Mutating an antibody against a helix-turn-helix protein

The target is a DNA-binding helix-turn-helix protein: MNPEEKGNSAAGVILKILRERRNFTYKELSSKLDGVPIDLIIDLESGALPMTNELARKISNLFDVPISLFLK

The starting antibody Fv, with heavy (HC) and light (LC) chains each numbered sequentially: VH: EVQLVESGGGLVQPGRSLRLSCAASGFTLSNNAMHWARQVPGKGLEWVSGISVFPNYIEYADSVKGRFAMSRDNAKNSLYLEMNSLRTEDTALYYCAKRSRESEDSPVYFLAVWGQGTTVTVSS VL: DIQMTQSPSSLSASVGDRVTITCRASQSISNKLSWYQQKPGKAPKLLINSASTLHSGVPPWFSGSGSGTDFTLTISSLQPEDFATYYCQQSRRFLLTFGQGTKVEIK

Folding the sequences together gives this model.
Amino acid sequence: MNPEEKGNSAAGVILKILRERRNFTYKELSSKLDGVPIDLIIDLESGALPMTNELARKISNLFDVPISLFLK
Amino acid sequence: EVQLVESGGGLVQPGRSLRLSCAASGFTLSNNAMHWARQVPGKGLEWVSGISVFPNYIEYADSVKGRFAMSRDNAKNSLYLEMNSLRTEDTALYYCAKRSRESEDSPVYFLAVWGQGTTVTVSS
Amino acid sequence: DIQMTQSPSSLSASVGDRVTITCRASQSISNKLSWYQQKPGKAPKLLINSASTLHSGVPPWFSGSGSGTDFTLTISSLQPEDFATYYCQQSRRFLLTFGQGTKVEIK
């Protein structure tokens, strides 16, 4: 993963949709993802940081959706 | 209370190296993006580098890329800037700064917490 | 990189004057714009975040406006403590950039 590659913006948009459909605040989502920092969630949703495989697995498990939604 | 204290500045010759430190208190450094900025006396602010929340995505200004290396030590709650191949134009007051938000649910960032800076002078 | 062009670079003003400082981004940054005040020997101090939101403790004679590429900091009635240098800064990208600064000097 190149540091200059803007994250998969589709993955970030999907995360935002899933969070908002459940009415989770950033703090609630952080807690449900075992303390993933709020700043990281914000940066992933906006596309400022790339989605990692580890985080994709946590998100996929939490929302019970295919991990392929977050990976290329 | 949230506080940042820079140290490690000094007088060095061109081509030499220096390591700056920034000790953080009142918050967990690894849960926050952190930035270095610098200012030549009487001149404007220049962003130098930033390190994201884990997993430590790091960016550098073009003027320092390849010469400076930013890192952090979570056990010491400290931020570092290793400055190699120093040039006279690197002479500046160096600040560390914490990326902040107004509230836990605000998605808008700014730099509200700054240290007082540490001076680096690169001169023959 | 997103370039921030700030104008003027300096200005002279008297206490009570209305001061206007502008900042232009090379591409849209939505409202991801902050204004800072810096006095000699001090670290920068946040005045405005989100283009128009006053930070806690900032006097009410400061205001910010704009969205997209064009932003303005207004000091409606300059006070003696407001002689300082002002910077805009974008946070649309992780790679931050500052404007060149505007020095507000006593006339």
């Amino acid at each position: 993963m190149n540091p200059e590659e803007k994250g998969n913006s589709a993955a970030g948009v999907i995360l935002k949709i899933l969070r908002e459909r459940r009415n989770f605040t950033y703090k609630e989502l952080s807690s449900k993802l075992d303390g993933v920092p709020i700043d990281l969630i914000i940066d992933l949703e906006s596309g400022a940081l790339p989605m990692t495989n580890e985080l994709a697995r946590k998100i996929s498990n939490l929302f019970d959706v295919p991990i392929s939604l977050f990976l290329k | 209370e949230v506080q940042l204290v820079e140290s490690g500045g000094g007088l060095v010759q061109p081509g030499r190296s220096l390591r700056l430190s920034c000790a953080a208190s009142g918050f967990t450094l690894s849960n926050n993006a952190m930035h270095w900025a610098r200012q030549v006396p009487g001149k404007g602010l220049e962003w130098v580098s930033g390190i994201s929340v884990f997993p430590n995505y790091i960016e550098y200004a073009d003027s320092v890329k390849g010469r400076f290396a930013m890192s952090r030590d979570n056990a010491k709650n400290s931020l570092y800037l290793e400055m190699n191949s120093l040039r006279t134009e690197d002479t500046a007051l160096y600040y560390c700064a914490k990326r902040s938000r107004e509230s836990e649910d605000s998605p808008v960032y700014f730099l509200a917490v700054w240290g007082q800076g540490t001076t680096v002078t690169v001169s023959s | 990189d997103i370039q921030m062009t700030q104008s003027p670079s300096s200005l002279s003003a008297s206490v009570g004057d209305r001061v206007t400082i502008t900042c232009r981004a090379s591409q849209s940054i939505s409202n991801k714009l902050s204004w800072y005040q810096q006095k000699p020997g001090k670290a920068p101090k946040l005045l405005i975040n989100s283009a128009s939101t006053l930070h806690s403790g900032v006097p009410p004679w400061f205001s910010g406006s704009g969205s997209g590429t064009d932003f303005t900091l207004t000091i409606s009635s300059l006070q003696p403590e407001d002689f300082a240098t002002y910077y805009c800064q974008q946070s649309r990208r992780f790679l931050l950039t500052f404007g060149q600064g505007t020095k507000v000097e006593i006339k």

All structures and outcomes here come from computed predictions, not measurements.

The first step is HC S52Y/R101P/D105R with LC R92S. HC R101 packs against target I38 and I42 and salt-bridges D39, while HC D105 meets target T25 and the Y26 backbone. HC S52 grazes target L49, and LC R92 has no steady partner. The predicted hold is far looser, with no reliable pose. Removing a salt bridge and reversing a charge are both plausible causes.

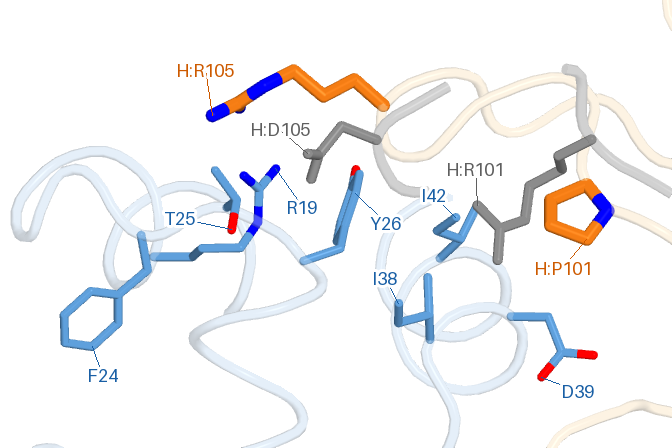
HC D105R/R101P near target T25, Y26, I38 and D39, with old side chains gray, new ones orange and target residues blue. Only one of the repeated predictions is pictured each time, with dashes for its possible hydrogen bonds; a bond that most other predictions lack is treated as absent in the text.

Next, LC R92K alone swaps one positive residue for another at a site without lasting contact. Honestly, the prediction looks like a wash. Lysine finds no partner either, and the starting design remains the parent.

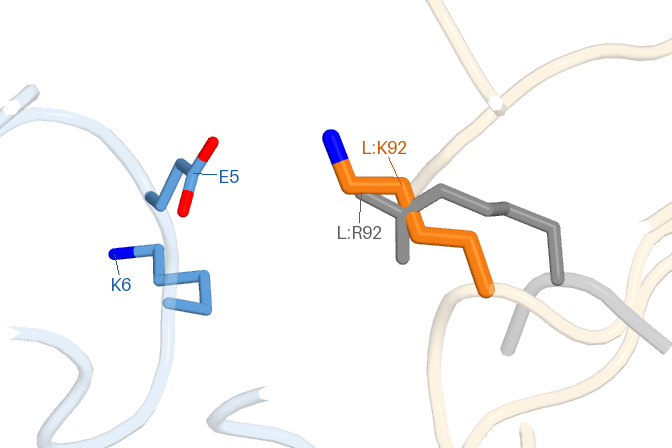
LC R92K near target E5 and K6.

HC F54R replaces a ring that only brushes target L40. Per the model, it probably enhances recognition, and it becomes the parent. Arginine hydrogen-bonds to the backbone of target P50, which may explain the gain: phenylalanine has no side-chain donor to offer.

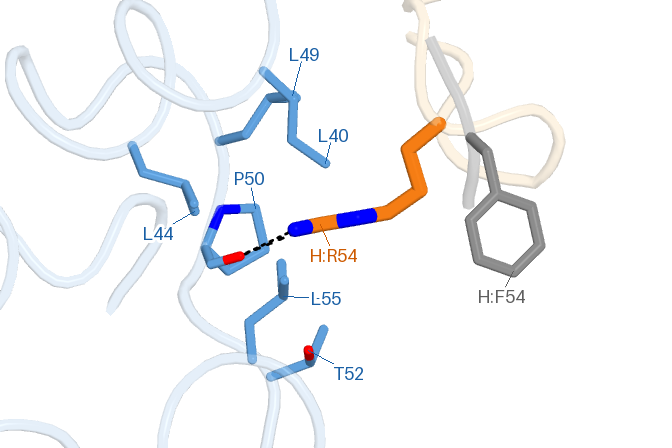
HC F54R near target L40, L49 and P50.

In HC V53R/Y57F/R99H/Y109M, the valine lies against target D39 and L40, and Y57 against L49 and P50. HC R99 salt-bridges target D39 and D43, while HC Y109 hydrogen-bonds to both and leans on I42. Predicted engagement fades sharply, and no pose is dependable. Stripping polar partners from this acidic patch is a likely contributor.

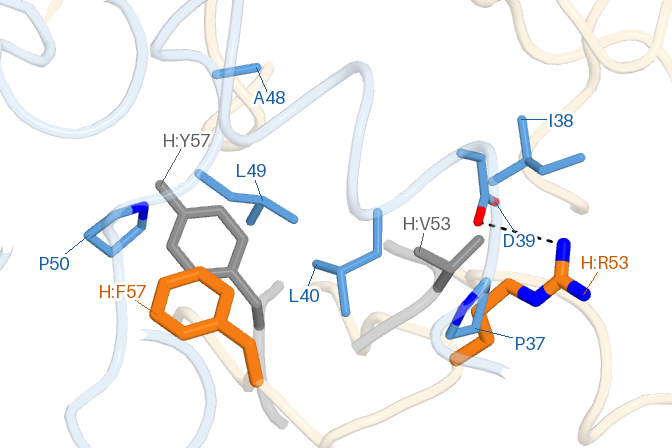
HC V53R/Y57F near target D39, L40, L49 and P50.

HC N56G/E104D comes with LC R92K/R93K. HC E104 skims target Y26, K27 and I38, LC R92 skims S46, and the others make no steady contact. The modelled hold is tighter, and this is the new parent. HC D104 packs against target I38 and LC K93 brushes E4, though HC S52 loses its packing with L49. No single mutation can claim the gain.

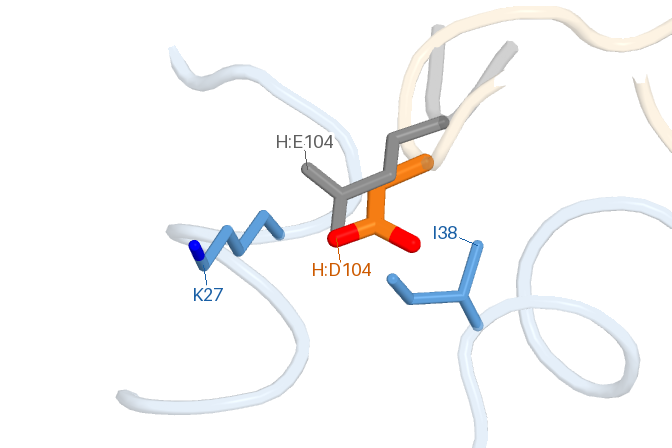
HC E104D near target K27 and I38.

HC R99Q/R101T/D104H/D105L replaces the arginines that pair with target D39, plus the aspartates touching I38, T25 and Y26. This looks like a big step backward in the prediction, which settles on no pose. The loop probably needs positive charge opposite the target's acids.

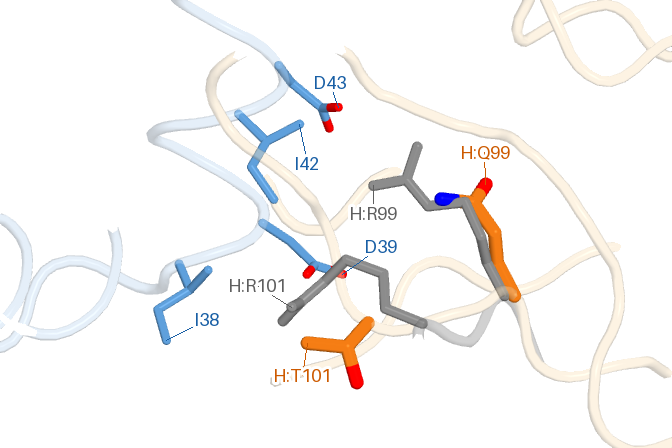
HC R101T/R99Q, laid onto the parent's pose, near target I38, D39, I42 and D43.

In HC E59I/R99Y/D105F/S106K, R99 bridges to target D39 and D43, D105 holds T25 and Y26, S106 grazes I42, and E59 is unengaged. The model expects severely impaired recognition and offers no trustworthy pose. Neither aromatic ring can supply the charge it replaces, which may be the problem.

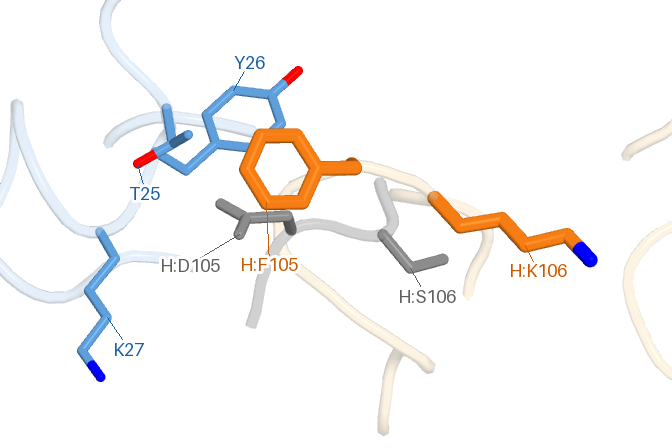
HC D105F/S106K, laid onto the parent's pose, near target T25, Y26 and K27.

HC Y57F/Y109K changes the tyrosine resting on target L49 and P50 and the one spanning D39, I42 and D43. Computed engagement falls steeply, without a convincing pose. Lysine might seem suited to the nearby acids, but it may cover I42 poorly. The missing hydroxyl at HC 57 could also matter.

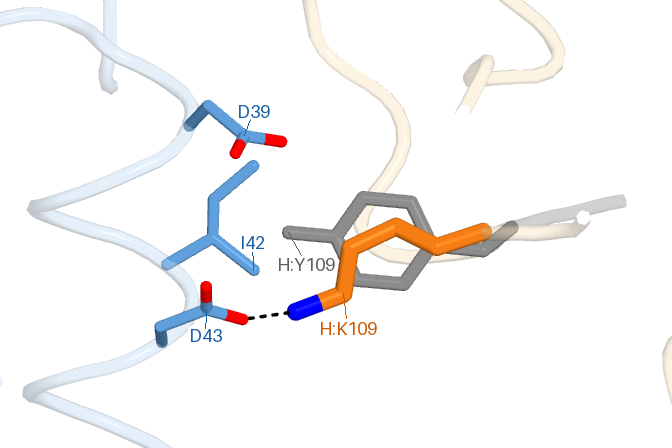
HC Y109K near target D39, I42 and D43.

HC E59M/R101S pairs a residue lacking steady contact with the arginine that reaches target I38, D39 and I42. The predicted hold is much looser, and the pose becomes uncertain. Serine's lack of both reach and charge is the likelier cause, though it is not tested alone.

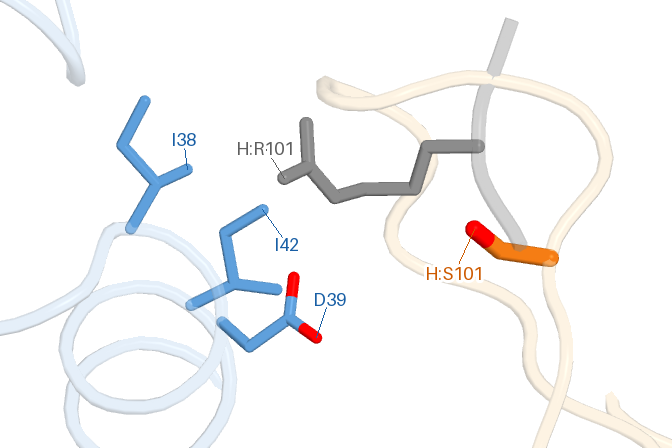
HC R101S near target I38, D39 and I42.

Next is HC N32Y/S52T/V53G/Y109L. N32 brushes target D39, S52 brushes L49, V53 sits against D39 and L40, and Y109 spans D39, I42 and D43. Honestly, the modelled mutant looks like an improvement, and it becomes the parent.

The pose shifts. HC T52 and Y57 pack against target L40, HC Y57 hydrogen-bonds to target T52, and HC R54 bonds to the G35 backbone. HC L109 keeps contact with target I42, while HC R101 lets go of it and HC D105 releases T25 and Y26. Better seating around L40 may outweigh the lost bonds, but the credit belongs to the group.

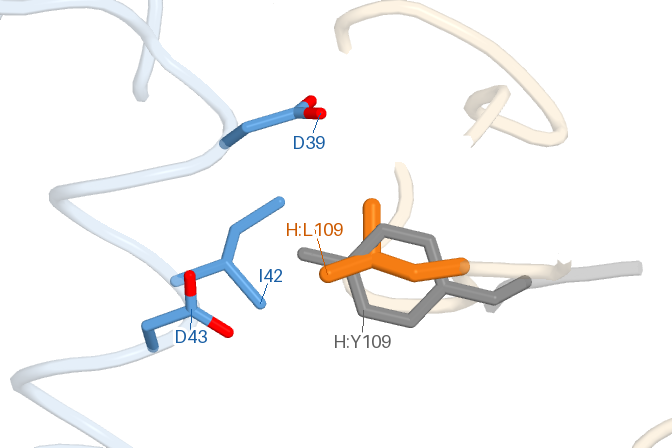
HC Y109L near target D39, I42 and D43.

HC L29F/A112G changes residues with no steady target contact. Per the model, recognition probably improves, and both mutations are carried forward. Neither new residue engages the target, so the effect is presumably indirect, through loop shape. HC R99 gains packing and a backbone bond with target D39, and HC D105 regains T25. Meanwhile HC R101 loses its D39 salt bridge, and HC R54 and D104 lose packing.

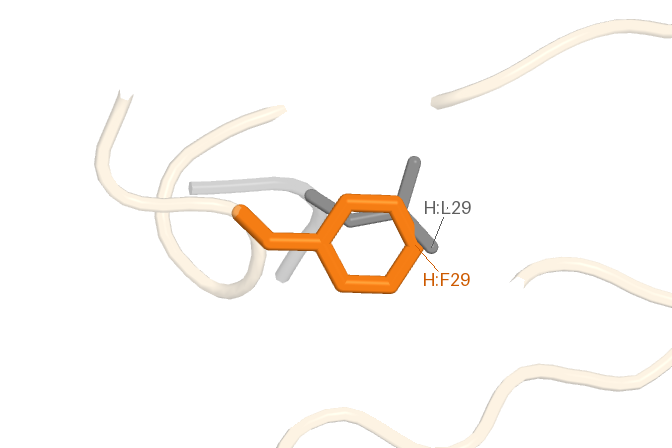
HC L29F, with no target residue close enough to draw.

HC A33S/R54K/E102G comes with LC K32Y. The HC A33 backbone hydrogen-bonds to target D39, HC R54 skims D34 through P37 and L40, and the others lack steady partners. Predicted engagement fades. HC K54 packs against target P37 and LC Y32 brushes S46, but HC S33 only grazes D39 and HC R99 loses its bonds to it. Weaker anchoring of D39 is the likely cost.

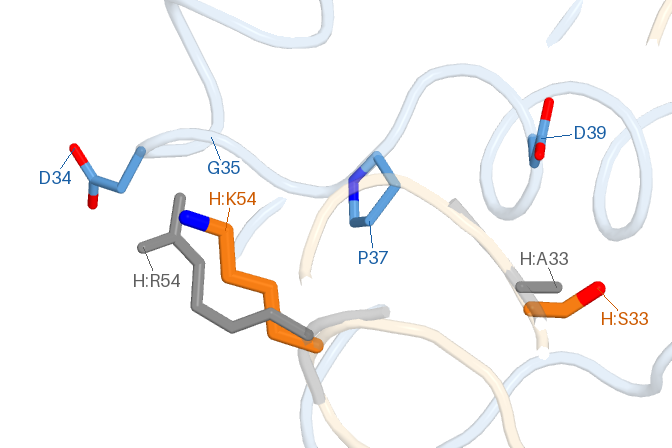
HC R54K/A33S near target D34, G35, P37 and D39.

LC F94I alters a residue that packs against target L49 and bonds backbone to backbone with A48. The computed hold is far looser. Isoleucine touches target L49 and D43, but the A48 bond disappears, as do HC contacts from A33, T52 and P55. The ring may set a position that the wider interface depends on.

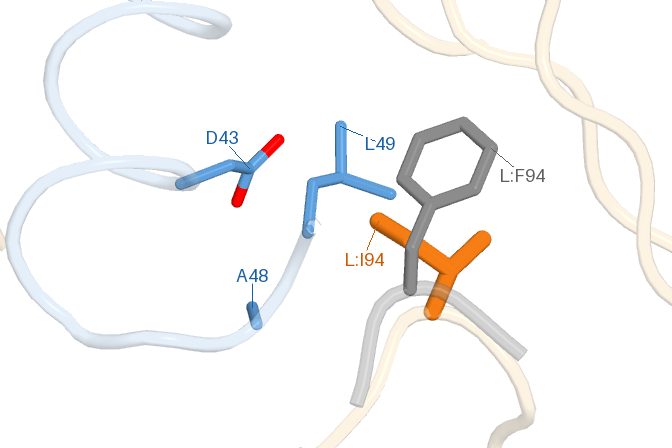
LC F94I near target D43, A48 and L49.

HC Y32N/T52S/R54Y/G56N mostly restores starting residues. HC T52 packs against target L40, Y32 brushes D39, R54 skims the stretch around P37, and G56 is unengaged. The prediction looks like a step backward. HC Y54 hydrogen-bonds to target E54, but HC S52 only grazes L40, and HC Y57 trades its bond with target T52 for one with the P50 backbone. That rearrangement apparently fits less well.

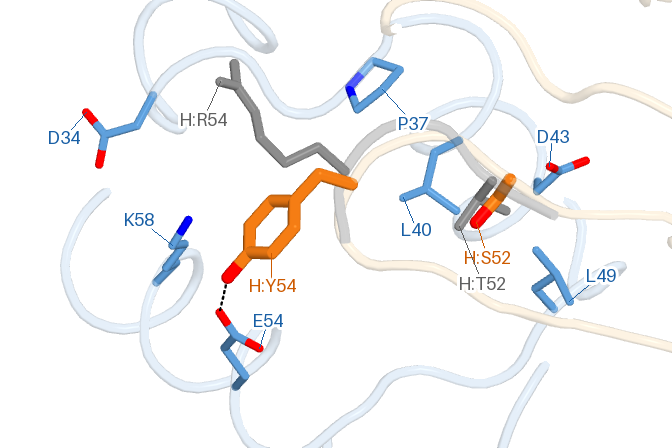
HC R54Y/T52S near target P37, L40 and E54.

In HC A33P/R99P/R101K/L109F, A33, R99 and L109 all meet target D39, with R99 also reaching D43, L109 touching I42, and R101 touching I38. The model predicts badly impaired recognition and no credible pose. Proline has neither a backbone NH nor a charge, so D39 probably loses its main partners.

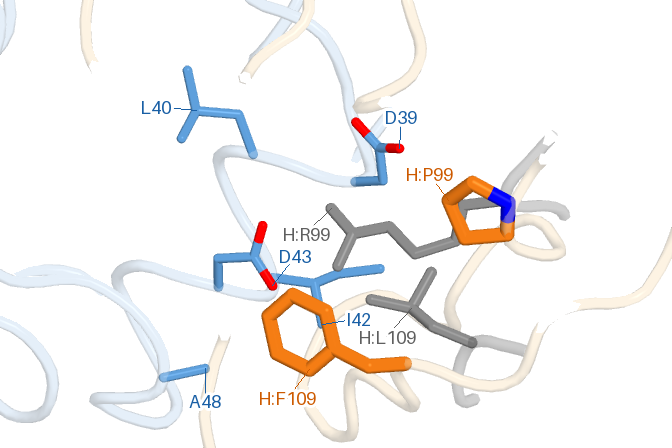
HC L109F/R99P, laid onto the parent's pose, near target D39, I42 and D43.

HC Y57F/R101H/D105K comes with LC K93V. HC Y57 lies against target L40 and L55 and bonds to T52, and HC R101 touches I38. HC D105 and LC K93 bond to the target's backbone at Y26 and G47, respectively. Modelled engagement weakens. HC F57 moves to target L49, H101 keeps I38, K105 keeps T25, and LC V93 just brushes A48. The lost hydrogen bonds may share the blame.

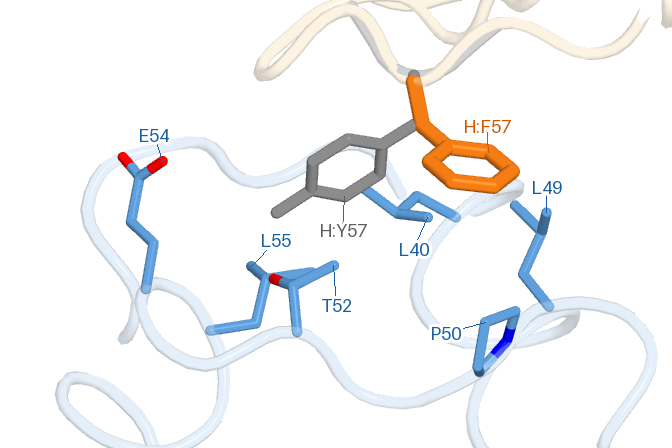
HC Y57F near target L40, L49, T52 and L55.

HC A33P on its own replaces the alanine whose backbone bonds to target D39. The expected hold is looser. Proline packs against D39 but cannot donate a hydrogen bond, and HC T52, P55 and R99 lose packing too. A restored salt bridge from HC R101 apparently does not compensate.

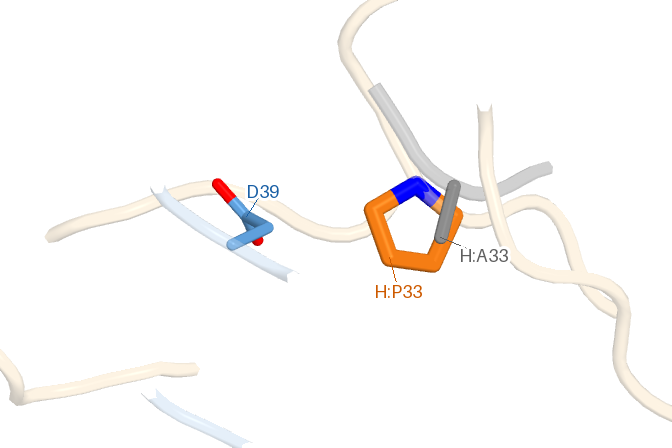
HC A33P near target D39.

In HC Y57N/R101T/D104P/D105E, Y57 covers target L40, T52 and L55, R101 touches I38, D105 holds T25 and Y26, and D104 has no steady partner. Honestly, the predicted result looks like a setback. HC E105 keeps those contacts and adds a bond to the target K27 backbone, but HC N57 and P104 only graze the surface and T101 disengages. The shorter side chains at 57 and 101 probably leave hydrophobic patches uncovered.

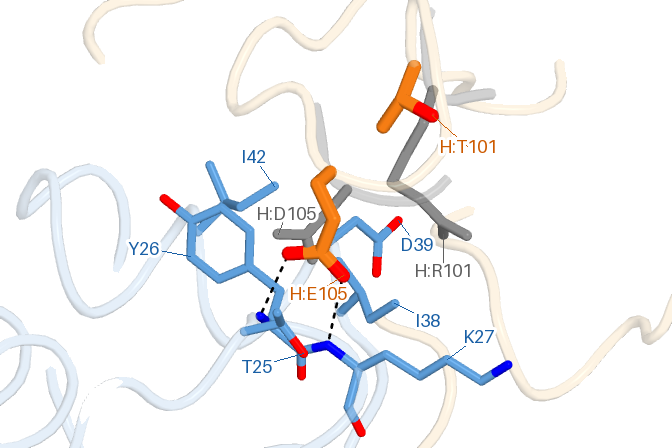
HC D105E/R101T near target T25, Y26, K27 and I38.

The best design carries HC L29F/N32Y/S52T/V53G/F54R/N56G/E104D/Y109L/A112G and LC R92K/R93K. It is predicted to bind far better than the start, with a confidently modelled interface: VH: EVQLVESGGGLVQPGRSLRLSCAASGFTFSNYAMHWARQVPGKGLEWVSGITGRPGYIEYADSVKGRFAMSRDNAKNSLYLEMNSLRTEDTALYYCAKRSRESDDSPVLFLGVWGQGTTVTVSS VL: DIQMTQSPSSLSASVGDRVTITCRASQSISNKLSWYQQKPGKAPKLLINSASTLHSGVPPWFSGSGSGTDFTLTISSLQPEDFATYYCQQSKKFLLTFGQGTKVEIK

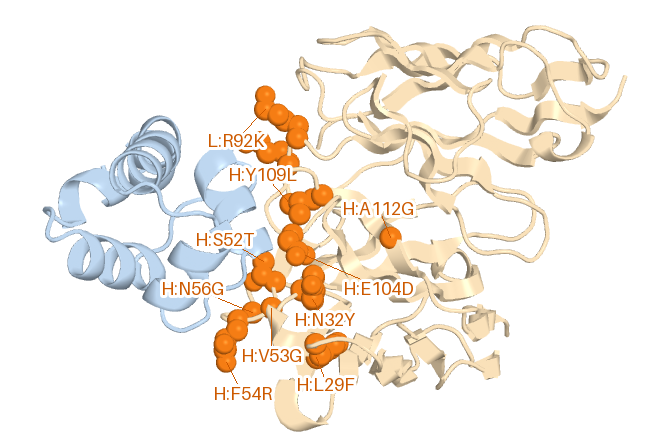
The final complex, with the target pale blue, the binder pale orange and side chains that differ from the start as orange spheres.

The predictions favor a binder anchored on the target's acidic D39 and D43, with arginine at HC 99 and a backbone NH available at HC 33. Around that anchor they favor covering hydrophobic residues: HC R101 on target I38, HC L109 on I42, HC T52 and Y57 on L40, and HC P55 and Y57 on L55. Tyrosine at HC 57 also supplies a hydroxyl for target T52.

At the edges, they favor an acidic HC 105 and HC P107 beside target Y26, LC K93 bonding to the G47 backbone, and the LC F94 ring against L49. The clearest things to avoid are proline at HC 33 and isoleucine at LC 94, each unfavorable alone. Every variant replacing HC Y57, R99, R101 or D105 also fares worse in the model, though always with other mutations, so those preferences are less certain.